# Nanobody mutations at the interface with a GNAT family acetyltransferase

The starting design was a 118-residue nanobody (VHH) modelled against an acetyltransferase of the GNAT family, with CDR3 at the heart of the interface. All structures and binding effects described here were computed rather than measured.

Target: MELIELQDEDLSKFKMLLQESFQYGYENVYGKCEELILPEKDIDECLKKENSNAYVMKNDDSILGGVIVETNEKTQHNHLDFLFVSTSSQNKGIGQKIWEEIETLYPNTKIWETCTPYFDKRNIHFYVNKLGFHIVEFLNEKNPEPDWDKDHPMRDEEMFRFEKVMK

Starting nanobody: EVQLVESGGGVVQPGGSLRLSCAASGFIMRFFAMYWYRQAAGIERELIATITFSGGTSYVDSVKGRFTISRDNSENTMYLQMNSLRAEDTGLYYCARKLINRPDIGYWGQGTLVTVSS

Here is the predicted structure of the unmutated complex.
Amino acid sequence: MELIELQDEDLSKFKMLLQESFQYGYENVYGKCEELILPEKDIDECLKKENSNAYVMKNDDSILGGVIVETNEKTQHNHLDFLFVSTSSQNKGIGQKIWEEIETLYPNTKIWETCTPYFDKRNIHFYVNKLGFHIVEFLNEKNPEPDWDKDHPMRDEEMFRFEKVMK
Amino acid sequence: EVQLVESGGGVVQPGGSLRLSCAASGFIMRFFAMYWYRQAAGIERELIATITFSGGTSYVDSVKGRFTISRDNSENTMYLQMNSLRAEDTGLYYCARKLINRPDIGYWGQGTLVTVSS
Repeated sequence: MELIELQDEDLSKFKMLLQESFQYGYENVYGKCEELILPEKDIDECLKKENSNAYVMKNDDSILGGVIVETNEKTQHNHLDFLFVSTSSQNKGIGQKIWEEIETLYPNTKIWETCTPYFDKRNIHFYVNKLGFHIVEFLNEKNPEPDWDKDHPMRDEEMFRFEKVMK
Repeated sequence: EVQLVESGGGVVQPGGSLRLSCAASGFIMRFFAMYWYRQAAGIERELIATITFSGGTSYVDSVKGRFTISRDNSENTMYLQMNSLRAEDTGLYYCARKLINRPDIGYWGQGTLVTVSS
């Protein structure tokens, strides 16, 4: 079982498993949904970013999970875009192992950051309780008006922003 | 494929009304915040209205009280009701959606033109 860079031959399977993991998490809380919660194009947009890197955890030819990160070499404030475990491999510590290997691959990181919509409660529990992230911001419509009058007069969508301070 | 298609723009007199629509395909709109932006000639796009996952709404001061954002989740369509239109409301109106785990706008419609002229 090893974490390796995502290869072109694994790309379609990677995206399918990521979508299935999101779908499973959502349906477990909110019930069956015939349409996909995570569109393929959202994944494609993350993957095409210049400083984006994607990895798969494989056992032989089986993809157990994967991760997409986005790095900034100047600031070392790096972003976790997606981390998933295949639905057949859940509850075996695979997600935590993927993350530990990512932290080892990027040892100079000062801060890891991630965001998730507030409806994705599975990821909130995982990031805080398994990976050691802290909720640092809840972005919502209820925030008072200081941002309304400046560069972004409207509040952002309801999202949790997480940080993990390294070192 | 994710697509956003605006419609309902047109020419209107000051004080008039228009209703813009944004039809979405390739994703389930009710799971996402949706945004209206507008762009006057020679100016950067500005955020003017937001509707969140939970149905909360917010507006930039210049349109508050005159514009109402809403959506019909059964039609996968968002709306912007624009009342008491003014000349400064003239511009291209875009609907938008962020990427699921990022604060970045990932999808824009083509825009629909609103012209308020006397």

Residues are numbered sequentially along each chain, not by an antibody scheme. In the nanobody's CDR3, I100 sat against a hydrophobic patch formed by target F22, L38 and F82. Salt bridges surrounded it, linking R97 to target D42, K98 to target D156, R102 to target E70 and D81, and D104 to target K49. CDR1 lay against target Y26, E35 and I37, while CDR2 reached target Y118, F119 and E158.

Each design was made from the best sequence up to that point, called the parent sequence, and compared with it.

## Design 1: F27G+R97L

F27 in CDR1 only grazed target E35 and P39, while R97 in CDR3 paired with target D42. Predicted affinity decreased sharply, and the parent sequence was kept. No reliable binding pose emerged. Leucine cannot replace the salt bridge and glycine may have loosened CDR1, but their effects could not be separated.

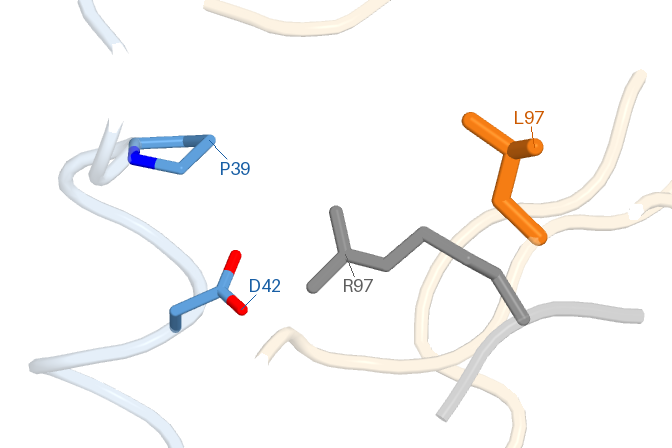
R97L near target P39 and D42, with the old side chain in gray, the new one in orange and target residues in blue. These views use one predicted model apiece and draw its polar contacts as dashes; only those that persist from model to model count as bonds in the text.

## Design 2: F31I+F53N

F31 in CDR1 rested on target Y26, C33 and I37, and F53 in CDR2 on target Y118 and F119. Predicted binding was essentially unchanged, so neither mutation was carried forward. I31 still reached target Y26 and I37, whereas N53 only brushed target E158. Neither aromatic ring appeared essential in this setting.

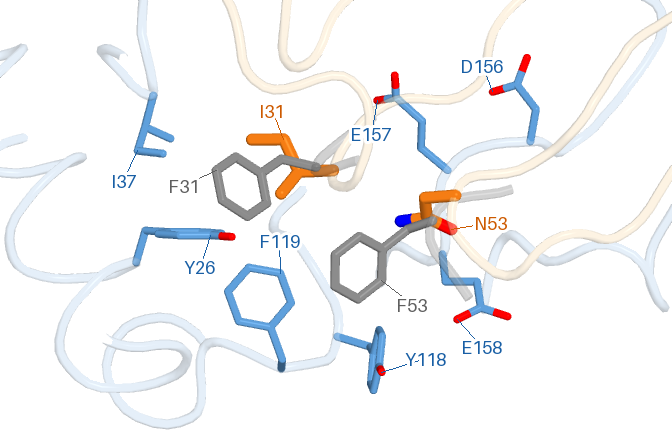
F31I+F53N with target Y26, I37, Y118, F119 and E158.

## Design 3: Y59A

Y59 in CDR2 made marginal contact with target M154. The calculation showed no real preference, and the parent sequence stayed. Alanine had no lasting contact with the target, and some contacts elsewhere rearranged. The tyrosine had probably contributed little.

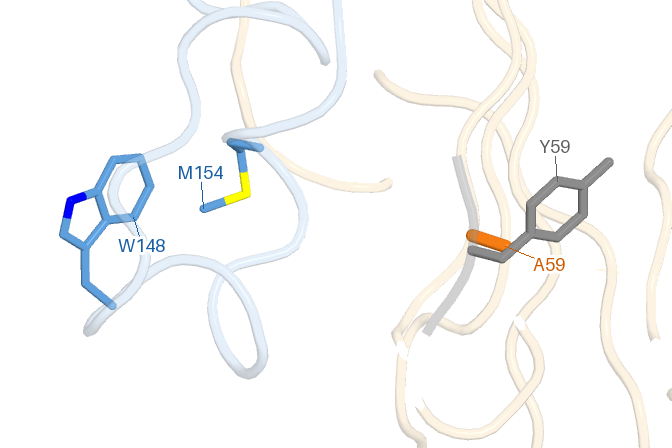
Y59A beside target W148 and M154.

## Design 4: R97N+P103N

Within CDR3, R97 formed the salt bridge to target D42, while P103 had no consistent partner. The pair was strongly disfavored by the calculation and was dropped. The nanobody could not be placed with confidence. Losing the charge at position 97 was a plausible cause, though removing proline may also have made the loop more flexible.

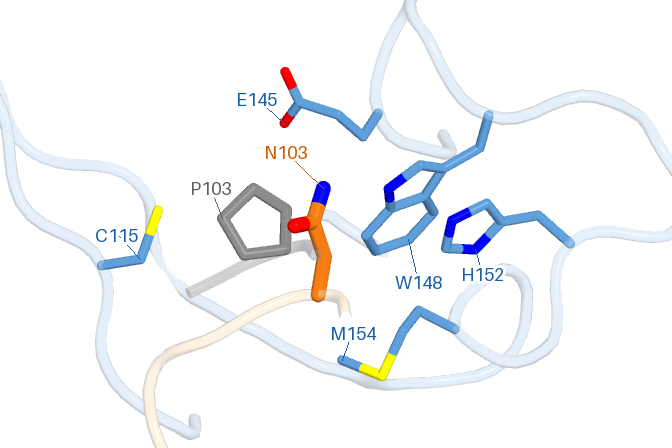
P103N with target C115, E145, W148, H152 and M154.

## Design 5: R97G

This mutation alone removed the CDR3 side chain that paired with target D42. The design was predicted to bind far more weakly and was set aside. It gave no dependable pose, but it showed that changing position 97 was enough for a large predicted loss. The missing salt bridge was a likely reason, perhaps compounded by glycine's flexibility.

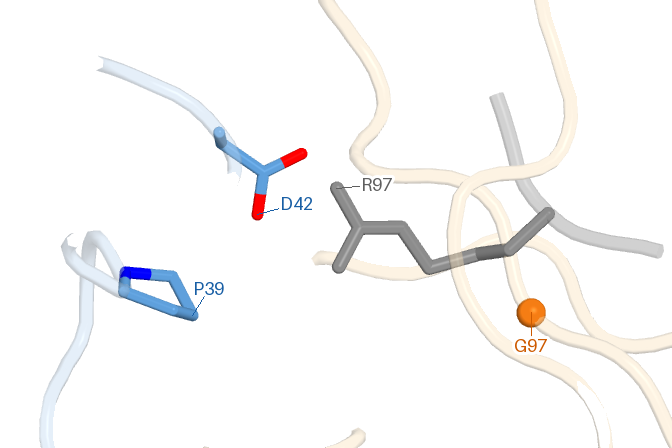
R97G near target P39 and D42.

## Design 6: R102E

R102 in CDR3 formed salt bridges with target E70 and D81 and both touched and hydrogen-bonded to target H79, although it lay near the positive target K49. Reversing its charge greatly decreased predicted affinity, so arginine stayed. The pose became uncertain. Glutamate would have faced acidic side chains, and that repulsion probably outweighed any attraction to the lysine.

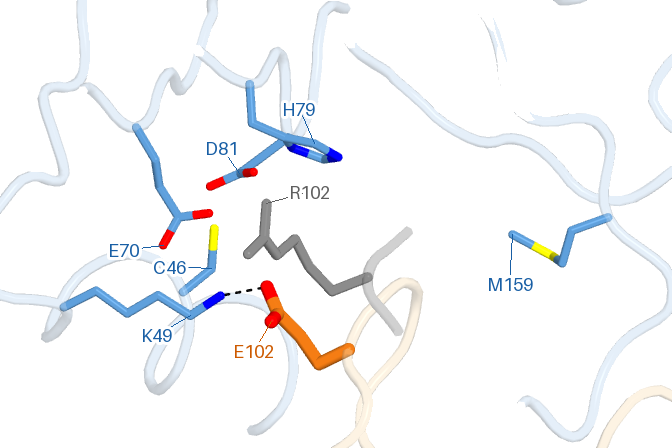
R102E among target K49, E70, H79 and D81.

## Design 7: L99K

L99 in CDR3 lay against D42 and E45 on a target helix. The calculation heavily disfavored lysine, and the parent sequence was retained. There was no trustworthy pose to explain why. Despite the acidic neighbors, lysine may have been costly to bury or come too close to target K49.

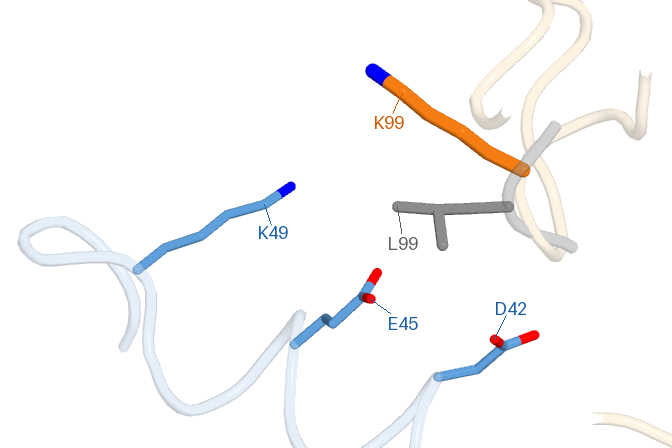
L99K beside target D42, E45 and K49.

## Design 8: R97F

Here an aromatic ring replaced the CDR3 arginine that bridged to target D42. Much weaker binding was predicted, and the mutation was discarded. No convincing complex formed in the model. Bulk apparently could not substitute for a positive charge facing the aspartate.

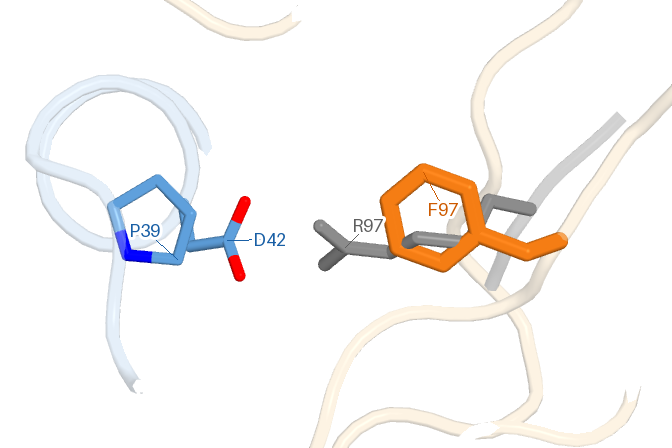
R97F near target P39 and D42.

## Design 9: F31L+Y35S

In CDR1, F31 contacted target Y26, C33 and I37, while Y35 skimmed target D156 and E157. Predicted affinity decreased, and the pair was not kept. The binding geometry was unresolved. Since isoleucine had been tolerated at position 31 in design 2, Y35S was the more likely cause, but neither mutation was tested alone.

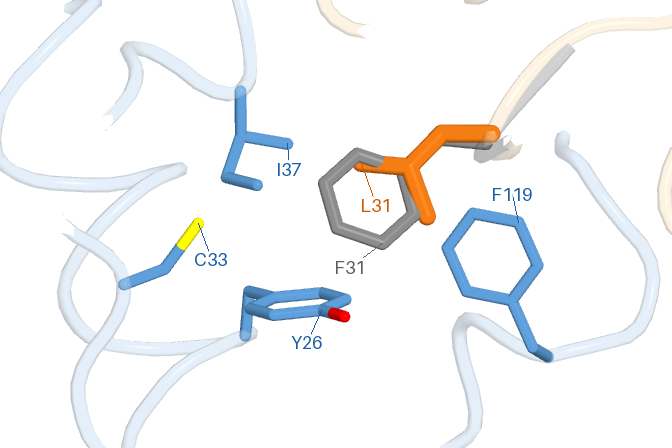
F31L with target Y26, C33, I37 and F119.

## Design 10: R97W+N101L

In CDR3, R97 paired with target D42, and N101 hydrogen-bonded to the backbone of target D81. This design was predicted to bind much more weakly, leaving the parent sequence in place. It had no reliable pose. Losing R97 could have accounted for the result, so the effect of N101L remained unknown.

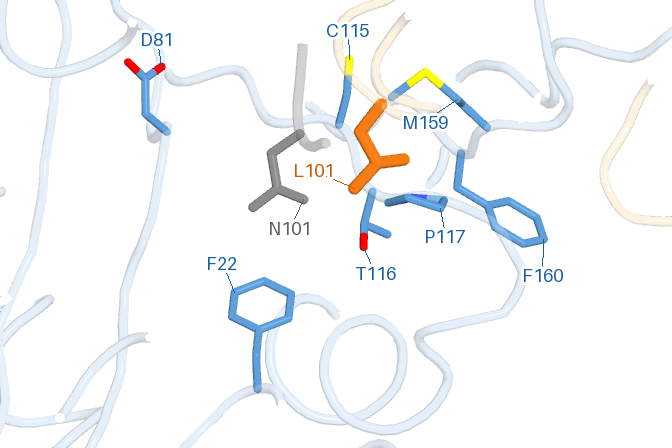
N101L, with the variant laid onto the parent sequence's pose, near target F22, D81, C115 and P117.

## Design 11: I100F

I100 in CDR3 sat against target F22, L38 and F82, with a backbone hydrogen bond to target D42. Predicted affinity increased, and this design became the parent sequence.

F100 preserved those contacts and added packing against target I37 and D42, suggesting that the larger ring filled the hydrophobic patch more completely. The nanobody also shifted, bringing its R30 into a salt bridge with target E35 while its L47 lost contact with target M154. Some of the benefit may have come from that repositioning.

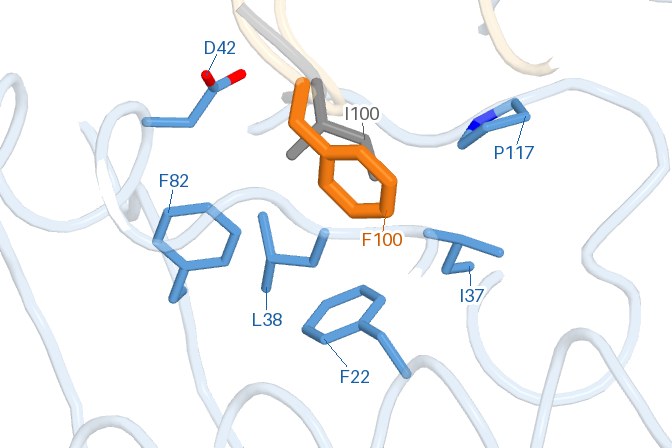
I100F among target F22, I37, L38, D42 and F82.

## Design 12: F32T+P103H

In the new parent sequence, F32 in CDR1 touched target P39, and P103 in CDR3 nestled against target C115, L139 and M159. The calculation strongly disfavored the mutations, and both were dropped. In a shifted pose, T32 had no stable contact, H103 lay against target E145, and the bridge from R30 to target E35 was gone. Lost nonpolar packing at either mutated position could have been responsible.

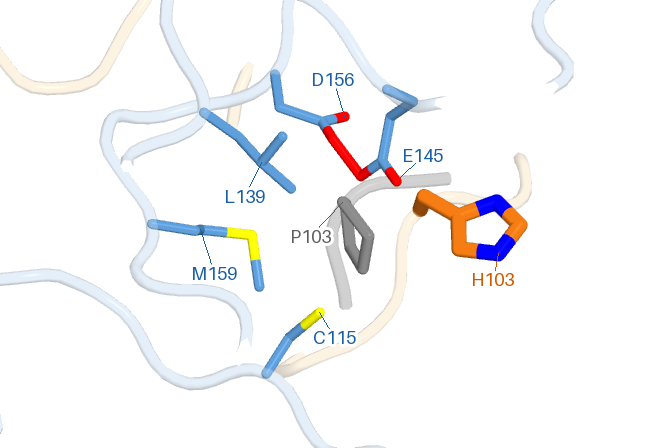
P103H with target C115, L139, E145 and M159.

## Design 13: I28T

I28 in CDR1 leaned on E35 in a target loop. With threonine, the nanobody was predicted to bind far more tightly, and I28T joined I100F in the parent sequence.

T28 still touched target E35, while the pose moved and the nanobody's F53 and S54 lost contacts with target D156. A smaller, polar side chain may have suited the neighboring glutamate, but the contacts did not explain so large a gain.

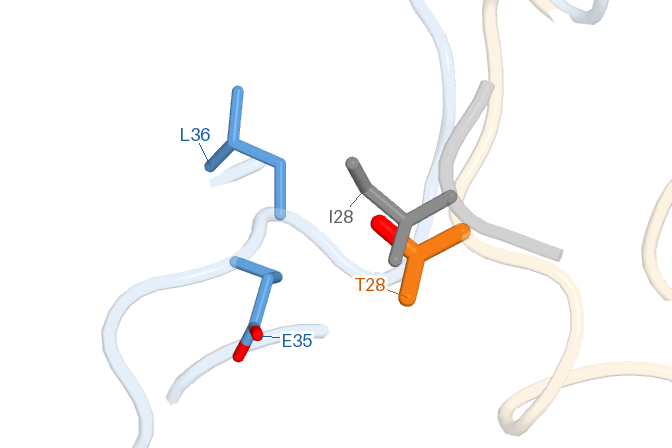
I28T beside target E35 and L36.

## Design 14: S54G+F100I

S54 in CDR2 lightly touched target E158, while F100 in CDR3 covered target F22, I37, L38, D42 and F82. Weaker binding was predicted, so the parent sequence stood. The pose shifted, G54 had no persistent contact, and I100 lacked the ring's packing on target I37 and D42. This agreed with design 11, although the glycine could also have contributed.

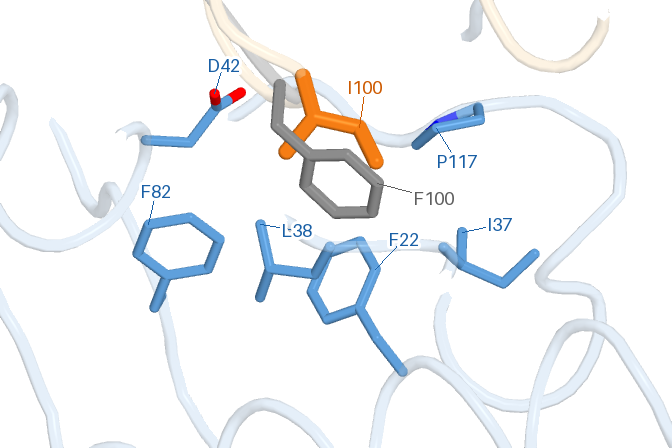
F100I among target F22, I37, L38, D42 and F82.

## Design 15: Y107K

Y107 in CDR3 lay along K41, D42 and E45 of the target helix and hydrogen-bonded to that D42. Predicted affinity decreased steeply, and tyrosine was retained. K107 made no sustained contact with the target. The helix seemed to suit a broad ring with a hydroxyl better than a flexible positive chain, which target K41 may also have repelled.

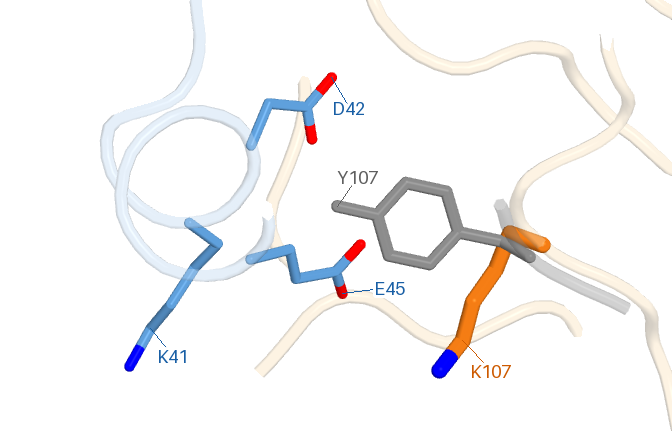
Y107K beside target K41, D42 and E45.

## Design 16: M29I

M29 in CDR1 had no regular contact with the target. Predicted affinity stayed about level, and the mutation was not adopted. Isoleucine did not engage the target either, consistent with a conservative swap away from the binding surface.

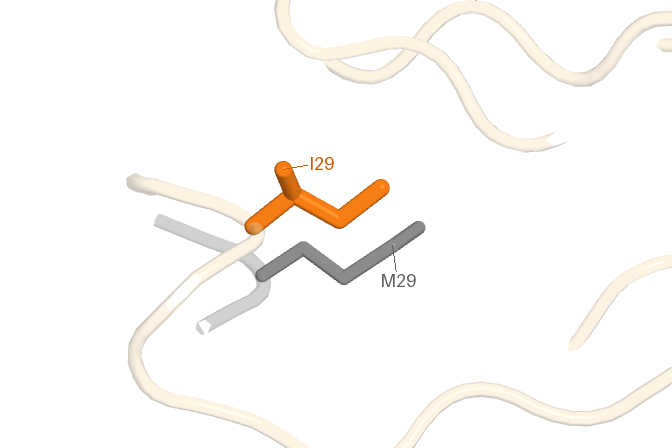
M29I, with no target residue close enough to be drawn.

## Design 17: L99Y

L99 in CDR3 still rested on target D42 and E45. Tyrosine was neither favored nor disfavored by the calculation, and leucine stayed. In an adjusted pose, Y99 touched target E45 and N101 hydrogen-bonded to the backbone of target D81. Together with L99K, this suggested that the position tolerated uncharged bulk better than positive charge.

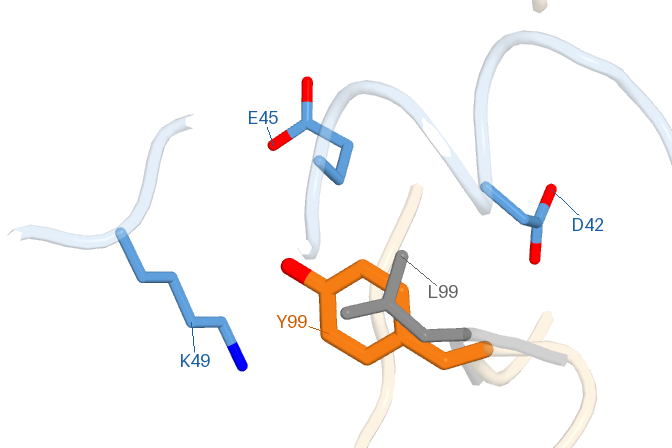
L99Y beside target D42, E45 and K49.

## Design 18: S54D+D104E

S54 in CDR2 made glancing contact with target E158, and D104 in CDR3 formed a salt bridge with target K49. The pair was favored by the calculation and was carried forward.

As the pose shifted, D54 formed a salt bridge with target R155, and S58 settled against target M154 and R155, hydrogen-bonding to the latter's backbone. E104 gave up the bridge to target K49 and only grazed target E145, while R102 lost its hydrogen bond to target H79. The new CDR2 contacts may have outweighed these losses, but neither mutation could be credited alone.

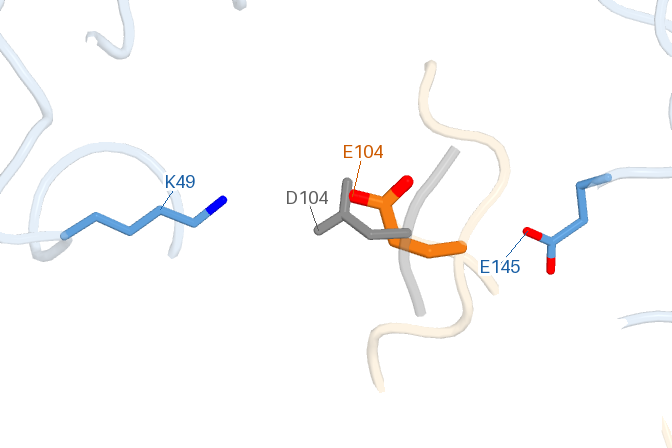
D104E with target K49 and E145.

## The resulting nanobody

The best design overall carried I28T+S54D+I100F+D104E. It was predicted to bind far more tightly than the starting design, and its interface was modelled with confidence.

Final nanobody: EVQLVESGGGVVQPGGSLRLSCAASGFTMRFFAMYWYRQAAGIERELIATITFDGGTSYVDSVKGRFTISRDNSENTMYLQMNSLRAEDTGLYYCARKLFNRPEIGYWGQGTLVTVSS

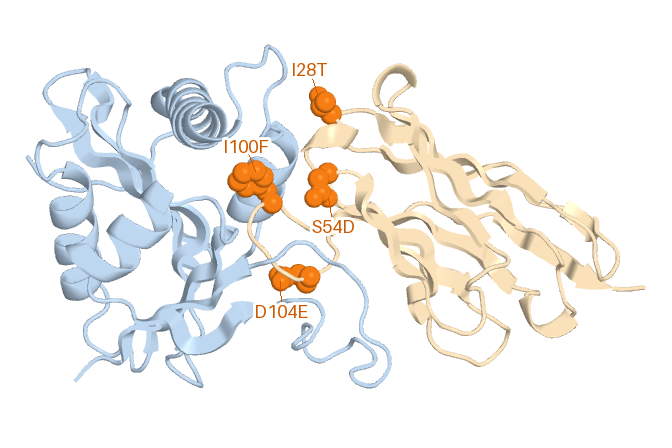
The whole final complex, with the target in pale blue, the nanobody in pale orange and the side chains that differ from the start as orange spheres.

## What this target wants from a binder

The predictions favored a CDR3 that combined hydrophobic packing with precisely placed positive charges. Phenylalanine at 100 suited the patch around target F22, L38 and F82 better than isoleucine. Arginine was preferred at 97, facing target D42, and at 102, facing target E70 and D81, as was tyrosine at 107 along the target helix. K98 paired with target D156 in both the starting and final models, but was never varied.

Outside CDR3, the calculation strongly favored the small, polar threonine at 28 beside target E35. Aspartate at 54, facing target R155, was favored together with glutamate at 104. Positions 29, 53 and 59 appeared tolerant of the substitutions tried.

The predictions argued against removing the charge at 97, reversing it at 102, or placing lysine at 99 or 107 simply because acidic target residues lay nearby. They also disfavored F31L+Y35S and F32T+P103H, which suggested keeping the nanobody's rings at 32, 35 and 103 until each is tested separately.